Edits to an antibody Fv against a Rap1a immunity protein domain-containing protein

The target was a Rap1a immunity protein domain-containing protein from Alphaproteobacteria.

Target sequence: MKTAFGAIAVALALIGSPAHAEEPPEKSLSEFLDECAGNPDYCRAYTHAFIPAFIEKFSFNPDPACVPVEPYEAANTVLQYMFILGVEPEWAERSDGLAMAEAVLESYPCLTDE

Starting Fv, numbered sequentially along each chain: VH: QVQLQESGPGLVKPSETLSLTCTVSGFFNIWNYWHWVRQAPGKGLEWLGVIAGGSYVLYNTPFTSRLTISVDTSKNQFSLKLSSVTAADTAVYYCARELSGALTHWGQGTLVTVSS VL: EIVLTQSPDFQSVTPKEKVTITCRASQSAGSYLHWYQQKPDQSPKLLIKHASTLQSGIPSRFSGSGSGTDFTLTINSLEAEDAATYYCQQTYKNPWTFGQGTKLEIK

Computed backbone of the complex, before any changes:
């Protein structure tokens, strides 16, 4: 049994670096969830875009039926898991990108079954 | 502007179920943490529980067997049911919205008295 | 469960003086400690989140400090309207808990 944790740590190291410019620090999970509370359309759209980018970046090759294709179904599922993670103080302090990667892998374990 | 308002019966008989509703005006969605807190007369604040992301609940330990928190998105409401009440459950009940662990928005509170 | 113990339980203070209220946690709360003000017959109002972050609309005479197990709320030049009960709250570990409260009265 391989956990997704190692893959997530590598992903965040690669995602977090700007191309030669100073950028703001990554948000914590709790900061991201605060944005969702005030701007749910933004968070849904952001999460919707994150999922395929994450799959591509790590070269996952899942069964086509693994992640739902209906508009925003996968994003809503991942967001719900993000809120569950946010209840845990340890997770709330972590970067939103690490938390979202974890939420994707926990929501769709078929991504790593191959 | 987000505003919260508690509503429900002010008097409940012992052994019955206390039922309260928090109506959220301004902006409501399930991508929030919605809390219930109570305060017995002359006493401090006691956290009861939270509903997160519309469905995940956590309750304070003494209440895990008696407390239900739920959301009704069609009415912009979340609710509290506390079963088998006693005089010890007499309190002002507050609903609240959390941002980053802090309760940033509070209802005005509603007194519920448990008496025969 | 993290138990929060405030000191003092009660304090009578002359206007313009400095007031210090402490909150001690039975185990580490990190920086997830918040302060509320509650005036008689009113709902609590958030003053400070995450130990030290002053909330919008709160006068700058209020400040917070601390981490881990020892936290402090300071009111540098007390005003008459600051007569209230003050609560600390931790959200570091479930269940979330409040301190027992500190009542301030103004002479």
């Amino acid at each position: 049994m391989k956990t997704a944790f190692g893959a997530i740590a590598v992903a965040l190291a690669l995602i977090g670096s700007p191309a030669h410019a100073e950028e703001p620090p990554e948000k914590s999970l709790s900061e991201f969830l605060d944005e969702c509370a005030g701007n749910p359309d933004y968070c849904r759209a952001y999460t919707h875009a994150f999922i395929p980018a994450f799959i591509e970046k790590f070269s996952f090759n899942p069964d086509p039926a693994c992640v739902p294709v209906e508009p925003y179904e996968a994003a809503n599922t991942v967001l719900q898991y993000m809120f569950i993670l946010g209840v845990e103080p340890e997770w709330a302090e972590r970067s939103d990108g690490l938390a979202m990667a974890e939420a994707v892998l926990e929501s769709y374990p078929c991504l790593t079954d191959e | 502007q987000v505003q919260l308002q508690e509503s429900g019966p002010g008097l409940v008989k012992p052994s019955e179920t206390l039922s309260l509703t928090c109506t959220v005006s301004g902006f409501f969605n399930i991508w929030n943490y919605w809390h219930w807190v109570r305060q017995a007369p002359g006493k401090g604040l006691e956290w009861l529980g939270v509903i997160a992301g519309g469905s995940y609940v956590l309750y304070n330990t003494p209440f895990t067997s008696r407390l239900t928190i739920s959301v009704d998105t069609s009415k912009n409401q979340f609710s509290l049911k506390l079963s088998s009440v006693t005089a010890a459950d007499t309190a002002v009940y507050y609903c609240a919205r959390e941002l980053s662990g802090a309760l940033t928005h509070w209802g005005q509170g509603t007194l519920v008295t448990v008496s025969s | 469960e993290i138990v929060l113990t405030q000191s003092p339980d009660f304090q009578s203070v002359t206007p313009k003086e400095k007031v210090t209220i402490t909150c001690r946690a039975s185990q580490s709360a990190g920086s997830y400690l918040h302060w509320y003000q509650q005036k008689p017959d009113q709902s609590p109002k958030l003053l400070i989140k995450h130990a030290s972050t002053l909330q919008s609309g709160i006068p700058s005479r209020f400040s917070g400090s601390g981490s881990g197990t020892d936290f402090t709320l300071t009111i540098n030049s007390l005003e008459a309207e600051d007569a209230a009960t003050y609560y600390c709250q931790q959200t570091y570990k479930n269940p979330w808990t409040f301190g027992q409260g500190t009542k301030l009265e103004i002479k």

All structures and effects on binding were computed, not measured.

Round 1 combined heavy-chain A52L and Y56N and was predicted to impair binding severely. Heavy-chain A52 had grazed target F83 and V87, while heavy-chain Y56 lay against target I84 and V87. The variant could not be placed reliably on this hydrophobic surface, so the effect of each edit was unclear.

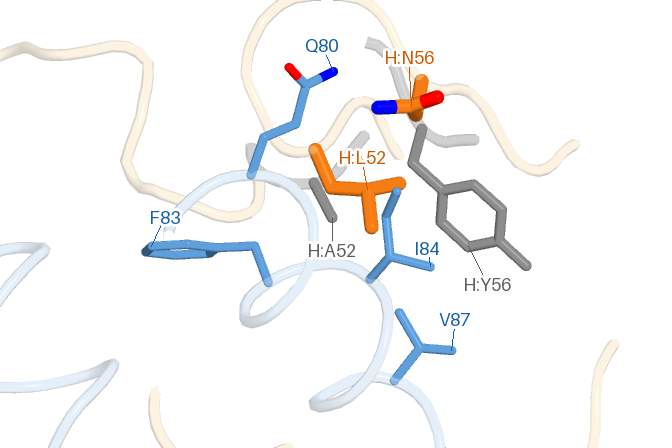
Heavy-chain A52L and Y56N, with old side chains in gray, new ones in orange and target Q80, F83, I84 and V87 in blue. The close-ups each come from a single predicted structure, whose polar contacts are dashed; only those that persist from model to model count as bonds in the text.

In round 2, heavy-chain A52L and G53A lowered predicted affinity sharply. Both original residues had lightly touched target F83, and the glycine also approached target Q80. The edits enlarged two adjacent residues, but no dependable complex emerged to show whether crowding was responsible.

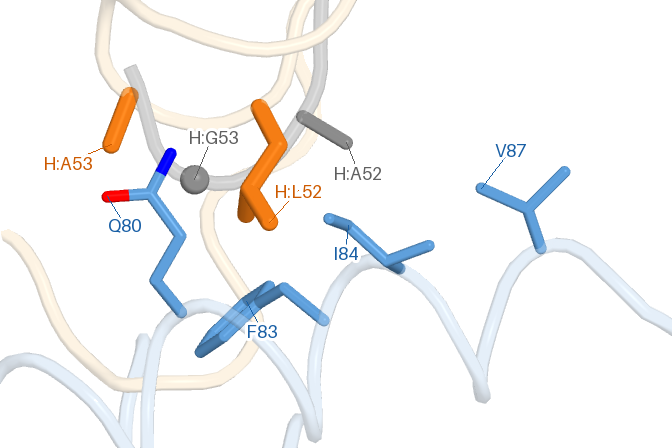
Heavy-chain A52L and G53A, overlaid on the earlier pose near target Q80, F83, I84 and V87.

Round 3 joined heavy-chain N32L to light-chain Y32V and W96H, giving what was expected to be a much weaker binder. The replaced asparagine had rested on target A37 and the tyrosine on target E93, while the tryptophan skimmed target V87. The new geometry was uncertain, and no single edit could be blamed.

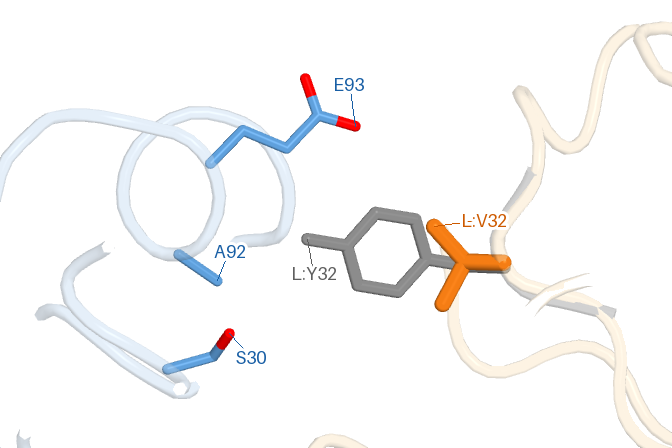
Light-chain Y32V, overlaid on the earlier pose near target S30, A92 and E93.

Round 4 introduced heavy-chain G53A and Y56N with light-chain N94L, and predicted affinity increased. The alanine packed against target Q80 and F83, which glycine had scarcely reached. Heavy-chain N56 kept the contact with target I84 but gave up V87, which now met heavy-chain Y33 and, lightly, light-chain L94. Closer nonpolar packing on this helix may have helped, although no edit was isolated. All three were carried into the working design.

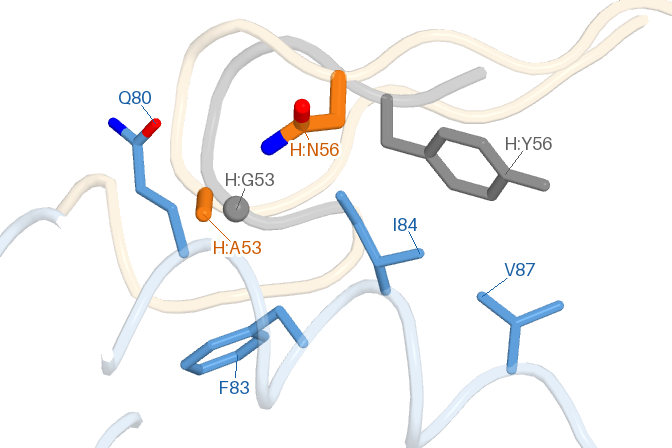
Heavy-chain Y56N and G53A beside target Q80, F83, I84 and V87.

Heavy-chain F27L and N56G with light-chain Y32S, in round 5, were predicted to impair binding. The leucine retained target G38 but lost P40, and the glycine lost target I84. The serine kept none of the tyrosine's packing or hydrogen bonds with target P89 and E93. Heavy-chain W31 also lost target C36. The smaller side chains apparently covered too little of the surface.

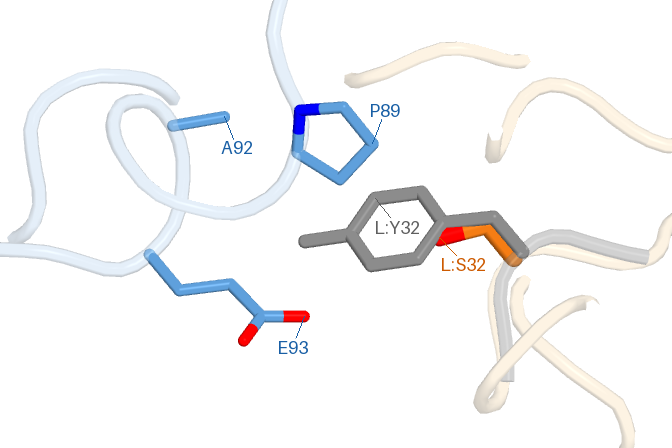
Light-chain Y32S beside target P89, A92 and E93.

With heavy-chain W31F and A52L in round 6, predicted affinity decreased greatly. The tryptophan had spanned target C36, P40, N76, L79, Q80 and F83, whereas the alanine only brushed F83. Phenylalanine may cover that broad site less well than an indole, but the second edit and an unreliable pose left this tentative.

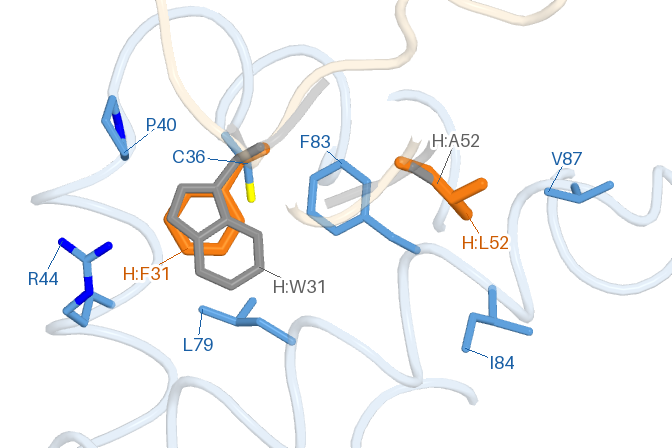
Heavy-chain W31F and A52L near target C36, P40, L79, F83 and I84.

Round 7 paired heavy-chain L99R with light-chain L94T and was expected to yield a far weaker binder. The heavy-chain leucine had packed against target D34, and the light-chain leucine had just reached target V87. Arginine can pair with aspartate, but there was no credible model of the complex to support such a salt bridge.

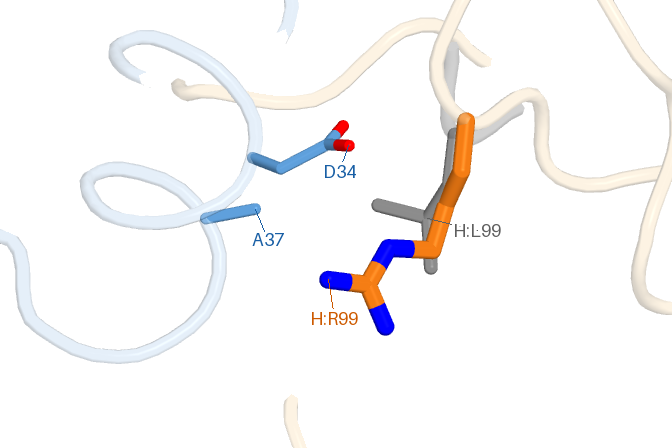
Heavy-chain L99R beside target D34 and A37.

In round 8, heavy-chain W31F and T104V were predicted to impair binding strongly. The variant had no trustworthy placement. Because the threonine had made no stable target contact, disruption of the tryptophan's extensive packing was the likelier cause, although an indirect effect of the valine remained possible.

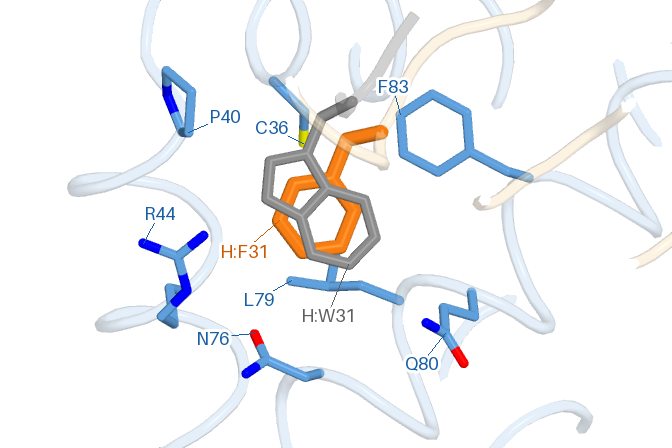
Heavy-chain W31F among target C36, P40, N76, L79, Q80 and F83.

Round 9 brought heavy-chain G101S and light-chain S31N, and the result was expected to be a stronger binder. Heavy-chain position 101 had no persistent target contact before or after, and the new asparagine gained only a glancing one with target E93. The contacts did little to explain the gain. Both edits entered the working design.

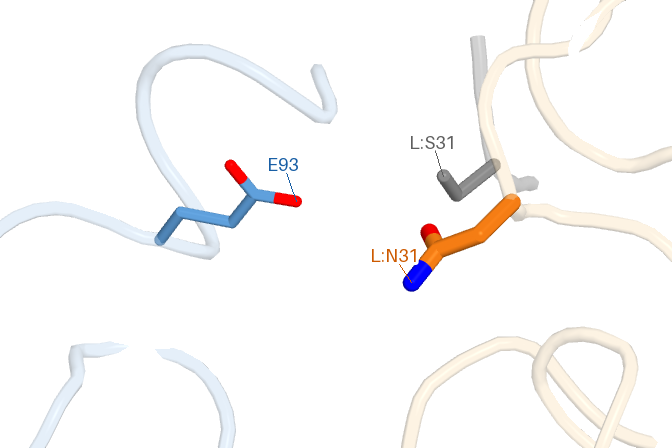
Light-chain S31N beside target E93.

Heavy-chain A52L and V57T followed in round 10, and predicted affinity fell steeply. The alanine had made marginal contact with target F83, and the valine had no steady partner on the target. With the variant's position unresolved, the contacts offered no explanation.

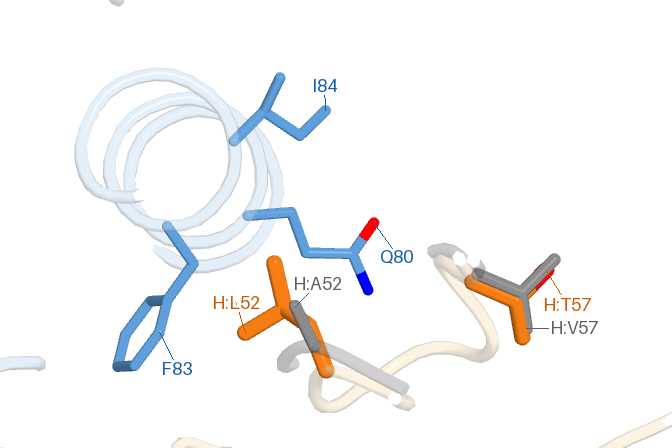
Heavy-chain A52L and V57T, overlaid on the earlier pose near target Q80, F83 and I84.

Round 11 tested heavy-chain F27P with light-chain Y32L, a pair predicted to impair binding greatly. The phenylalanine had covered target G38 and P40, while the tyrosine lay against target P89 and E93 and hydrogen-bonded to the latter. No reliable complex was obtained. Leucine's lack of a hydroxyl and proline's constraint on the backbone could each have contributed.

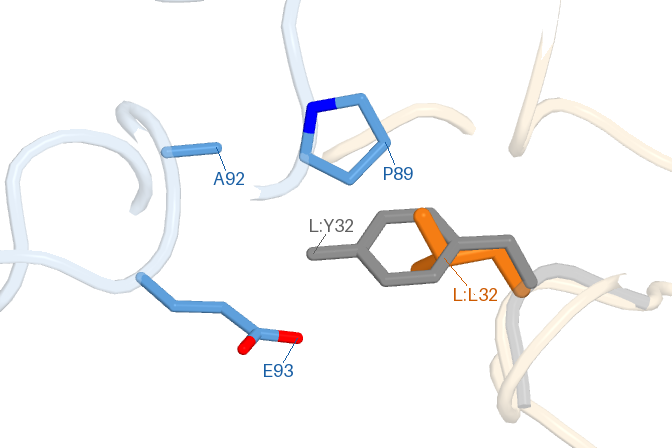
Light-chain Y32L, overlaid on the earlier pose near target P89, A92 and E93.

The round 12 variant, with heavy-chain I30V, A52L and V57T, was expected to be a much weaker binder. Of the original residues, only the alanine had reached the target, faintly, at F83. The variant could not be positioned with confidence, and the loss, like that in round 10, went unexplained.

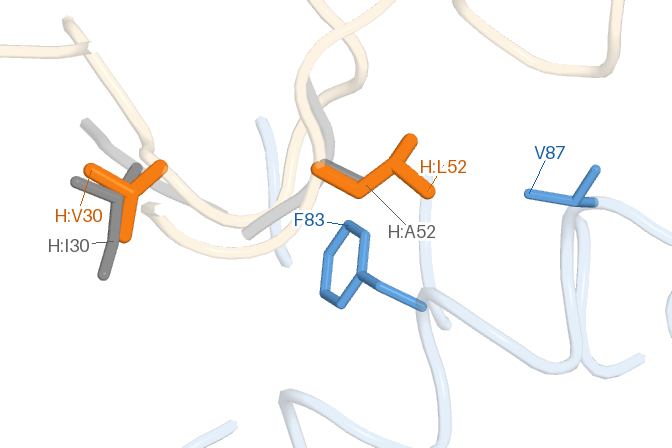
Heavy-chain A52L and I30V, overlaid on the earlier pose near target F83 and V87.

After heavy-chain N29F and Y33M in round 13, predicted affinity decreased. The phenylalanine lost the asparagine's hydrogen bond to the target A37 backbone and its packing on P40. The methionine still touched target F83 but lost L33, V87 and the hydrogen bond to the F83 backbone. Heavy-chain F28 replaced F27 against target G38 and P40, and heavy-chain N32 replaced R97 in bonding to target A37. These shifts apparently did not compensate.

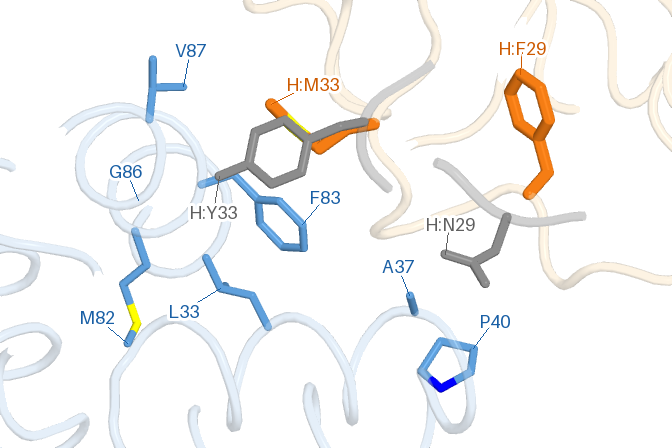
Heavy-chain Y33M and N29F near target L33, A37, P40, F83 and V87.

Round 14, comprising heavy-chain S100Q and light-chain Y92H, was predicted to impair binding severely. The serine had hydrogen-bonded to target S30 and D34, also engaging D34 through its own backbone, and the tyrosine had rested on target P89. The longer glutamine might not fit that compact polar network, though the model was too uncertain to tell.

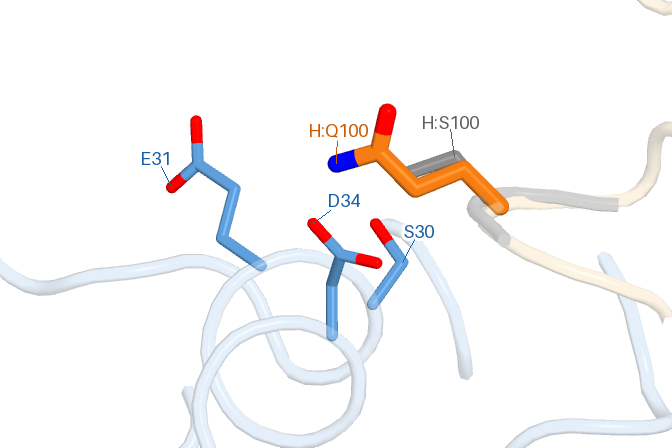
Heavy-chain S100Q beside target S30, E31 and D34.

In round 15, heavy-chain L99H and light-chain Y92T produced a large decrease in predicted affinity. The edits removed the leucine lying against target D34 and the aromatic ring against target P89. Aromatic rings often pack well on proline, so threonine may have been a poor substitute, but the new contacts could not be established.

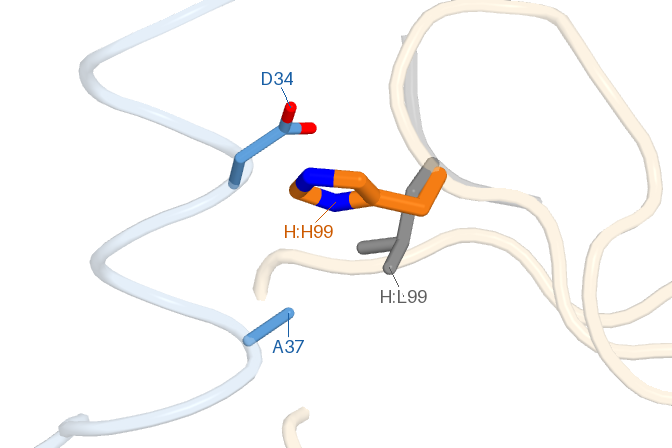
Heavy-chain L99H, overlaid on the earlier pose near target D34 and A37.

Round 16 made heavy-chain Y33N and light-chain Y32F, and a far weaker binder was expected. The first edit removed the ring that met target L33, F83 and V87, along with its hydroxyl. The second kept a ring but removed the hydroxyl available to target E93. No convincing pose was found, so lost packing could not be distinguished from lost hydrogen bonding.

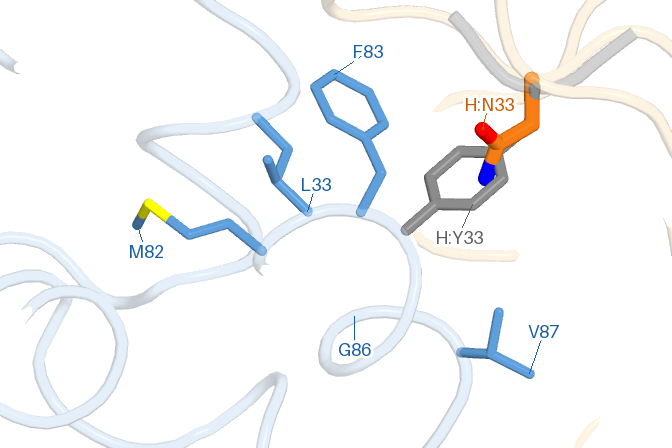
Heavy-chain Y33N, overlaid on the earlier pose near target L33, F83 and V87.

Heavy-chain F27G and W31M, in round 17, were predicted to impair binding substantially. Both aromatic residues had lain against target P40, with the tryptophan also reaching the target helix from N76 to F83. The variant's binding mode was undetermined, but glycine and flexible methionine probably could not replace those broad, flat surfaces.

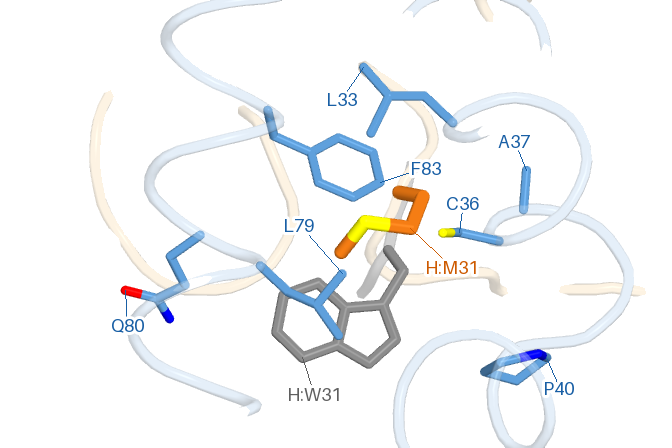
Heavy-chain W31M, overlaid on the earlier pose near target C36, P40, L79, Q80 and F83.

Round 18 combined heavy-chain A52L and E98A and was predicted to improve binding. The leucine packed against target F83 and I84, where alanine had only grazed F83. Heavy-chain N56 gained target Q80, while heavy-chain W31 and Y33 lost target C36 and V87, respectively. Heavy-chain position 98 made no stable target contact in either form. Since every earlier variant with this leucine had fared poorly, removing the glutamate may have let the loops accommodate it, or eased repulsion from the acidic target. Neither edit was tested alone, and both were kept.

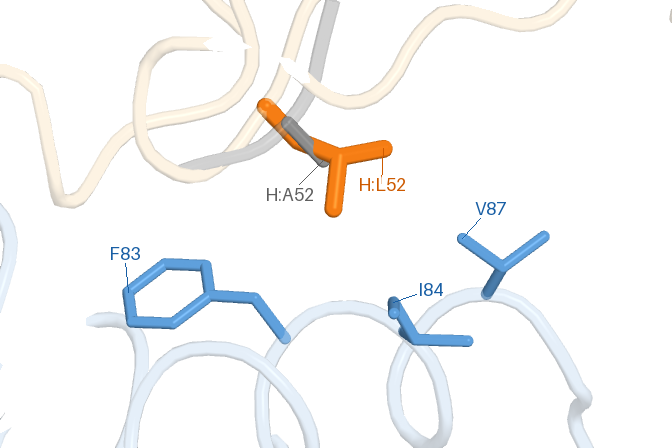
Heavy-chain A52L beside target F83, I84 and V87.

The round 18 design was the best overall, with a confidently modelled interface and a predicted affinity far above that of the starting Fv. It carried heavy-chain A52L, G53A, Y56N, E98A and G101S, and light-chain S31N and N94L.

Final sequence: VH: QVQLQESGPGLVKPSETLSLTCTVSGFFNIWNYWHWVRQAPGKGLEWLGVILAGSNVLYNTPFTSRLTISVDTSKNQFSLKLSSVTAADTAVYYCARALSSALTHWGQGTLVTVSS VL: EIVLTQSPDFQSVTPKEKVTITCRASQSAGNYLHWYQQKPDQSPKLLIKHASTLQSGIPSRFSGSGSGTDFTLTINSLEAEDAATYYCQQTYKLPWTFGQGTKLEIK

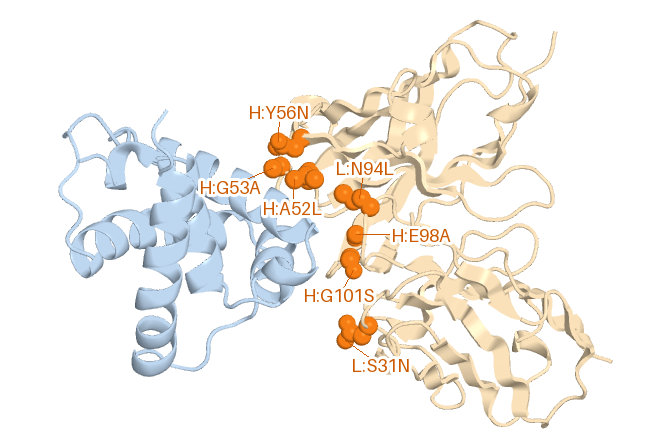
The final complex, with the target in pale blue, the binder in pale orange and side chains that differ from the start as orange spheres.

Overall, the predictions favored aromatic side chains against the target's helices: heavy-chain F27 on target G38 and P40, heavy-chain W31 between target P40 and F83, heavy-chain Y33 on target L33 and F83, and light-chain Y32 and Y92 around target P89 and E93. They also favored keeping hydrogen-bond donors for the target A37 backbone at heavy-chain N29, N32 and R97, and the compact polar heavy-chain S100, beside heavy-chain L99, at target D34. The target surface from Q80 to V87 was best served by mostly nonpolar packing from heavy-chain L52, A53 and L58 and light-chain L94 and W96, with asparagine accepted at heavy-chain position 56. Heavy-chain L52 was favored only alongside heavy-chain A98. Although edits were always tested in groups, the predictions argued against shrinking the key aromatics, removing their hydroxyls, or replacing heavy-chain N29, L99 or S100.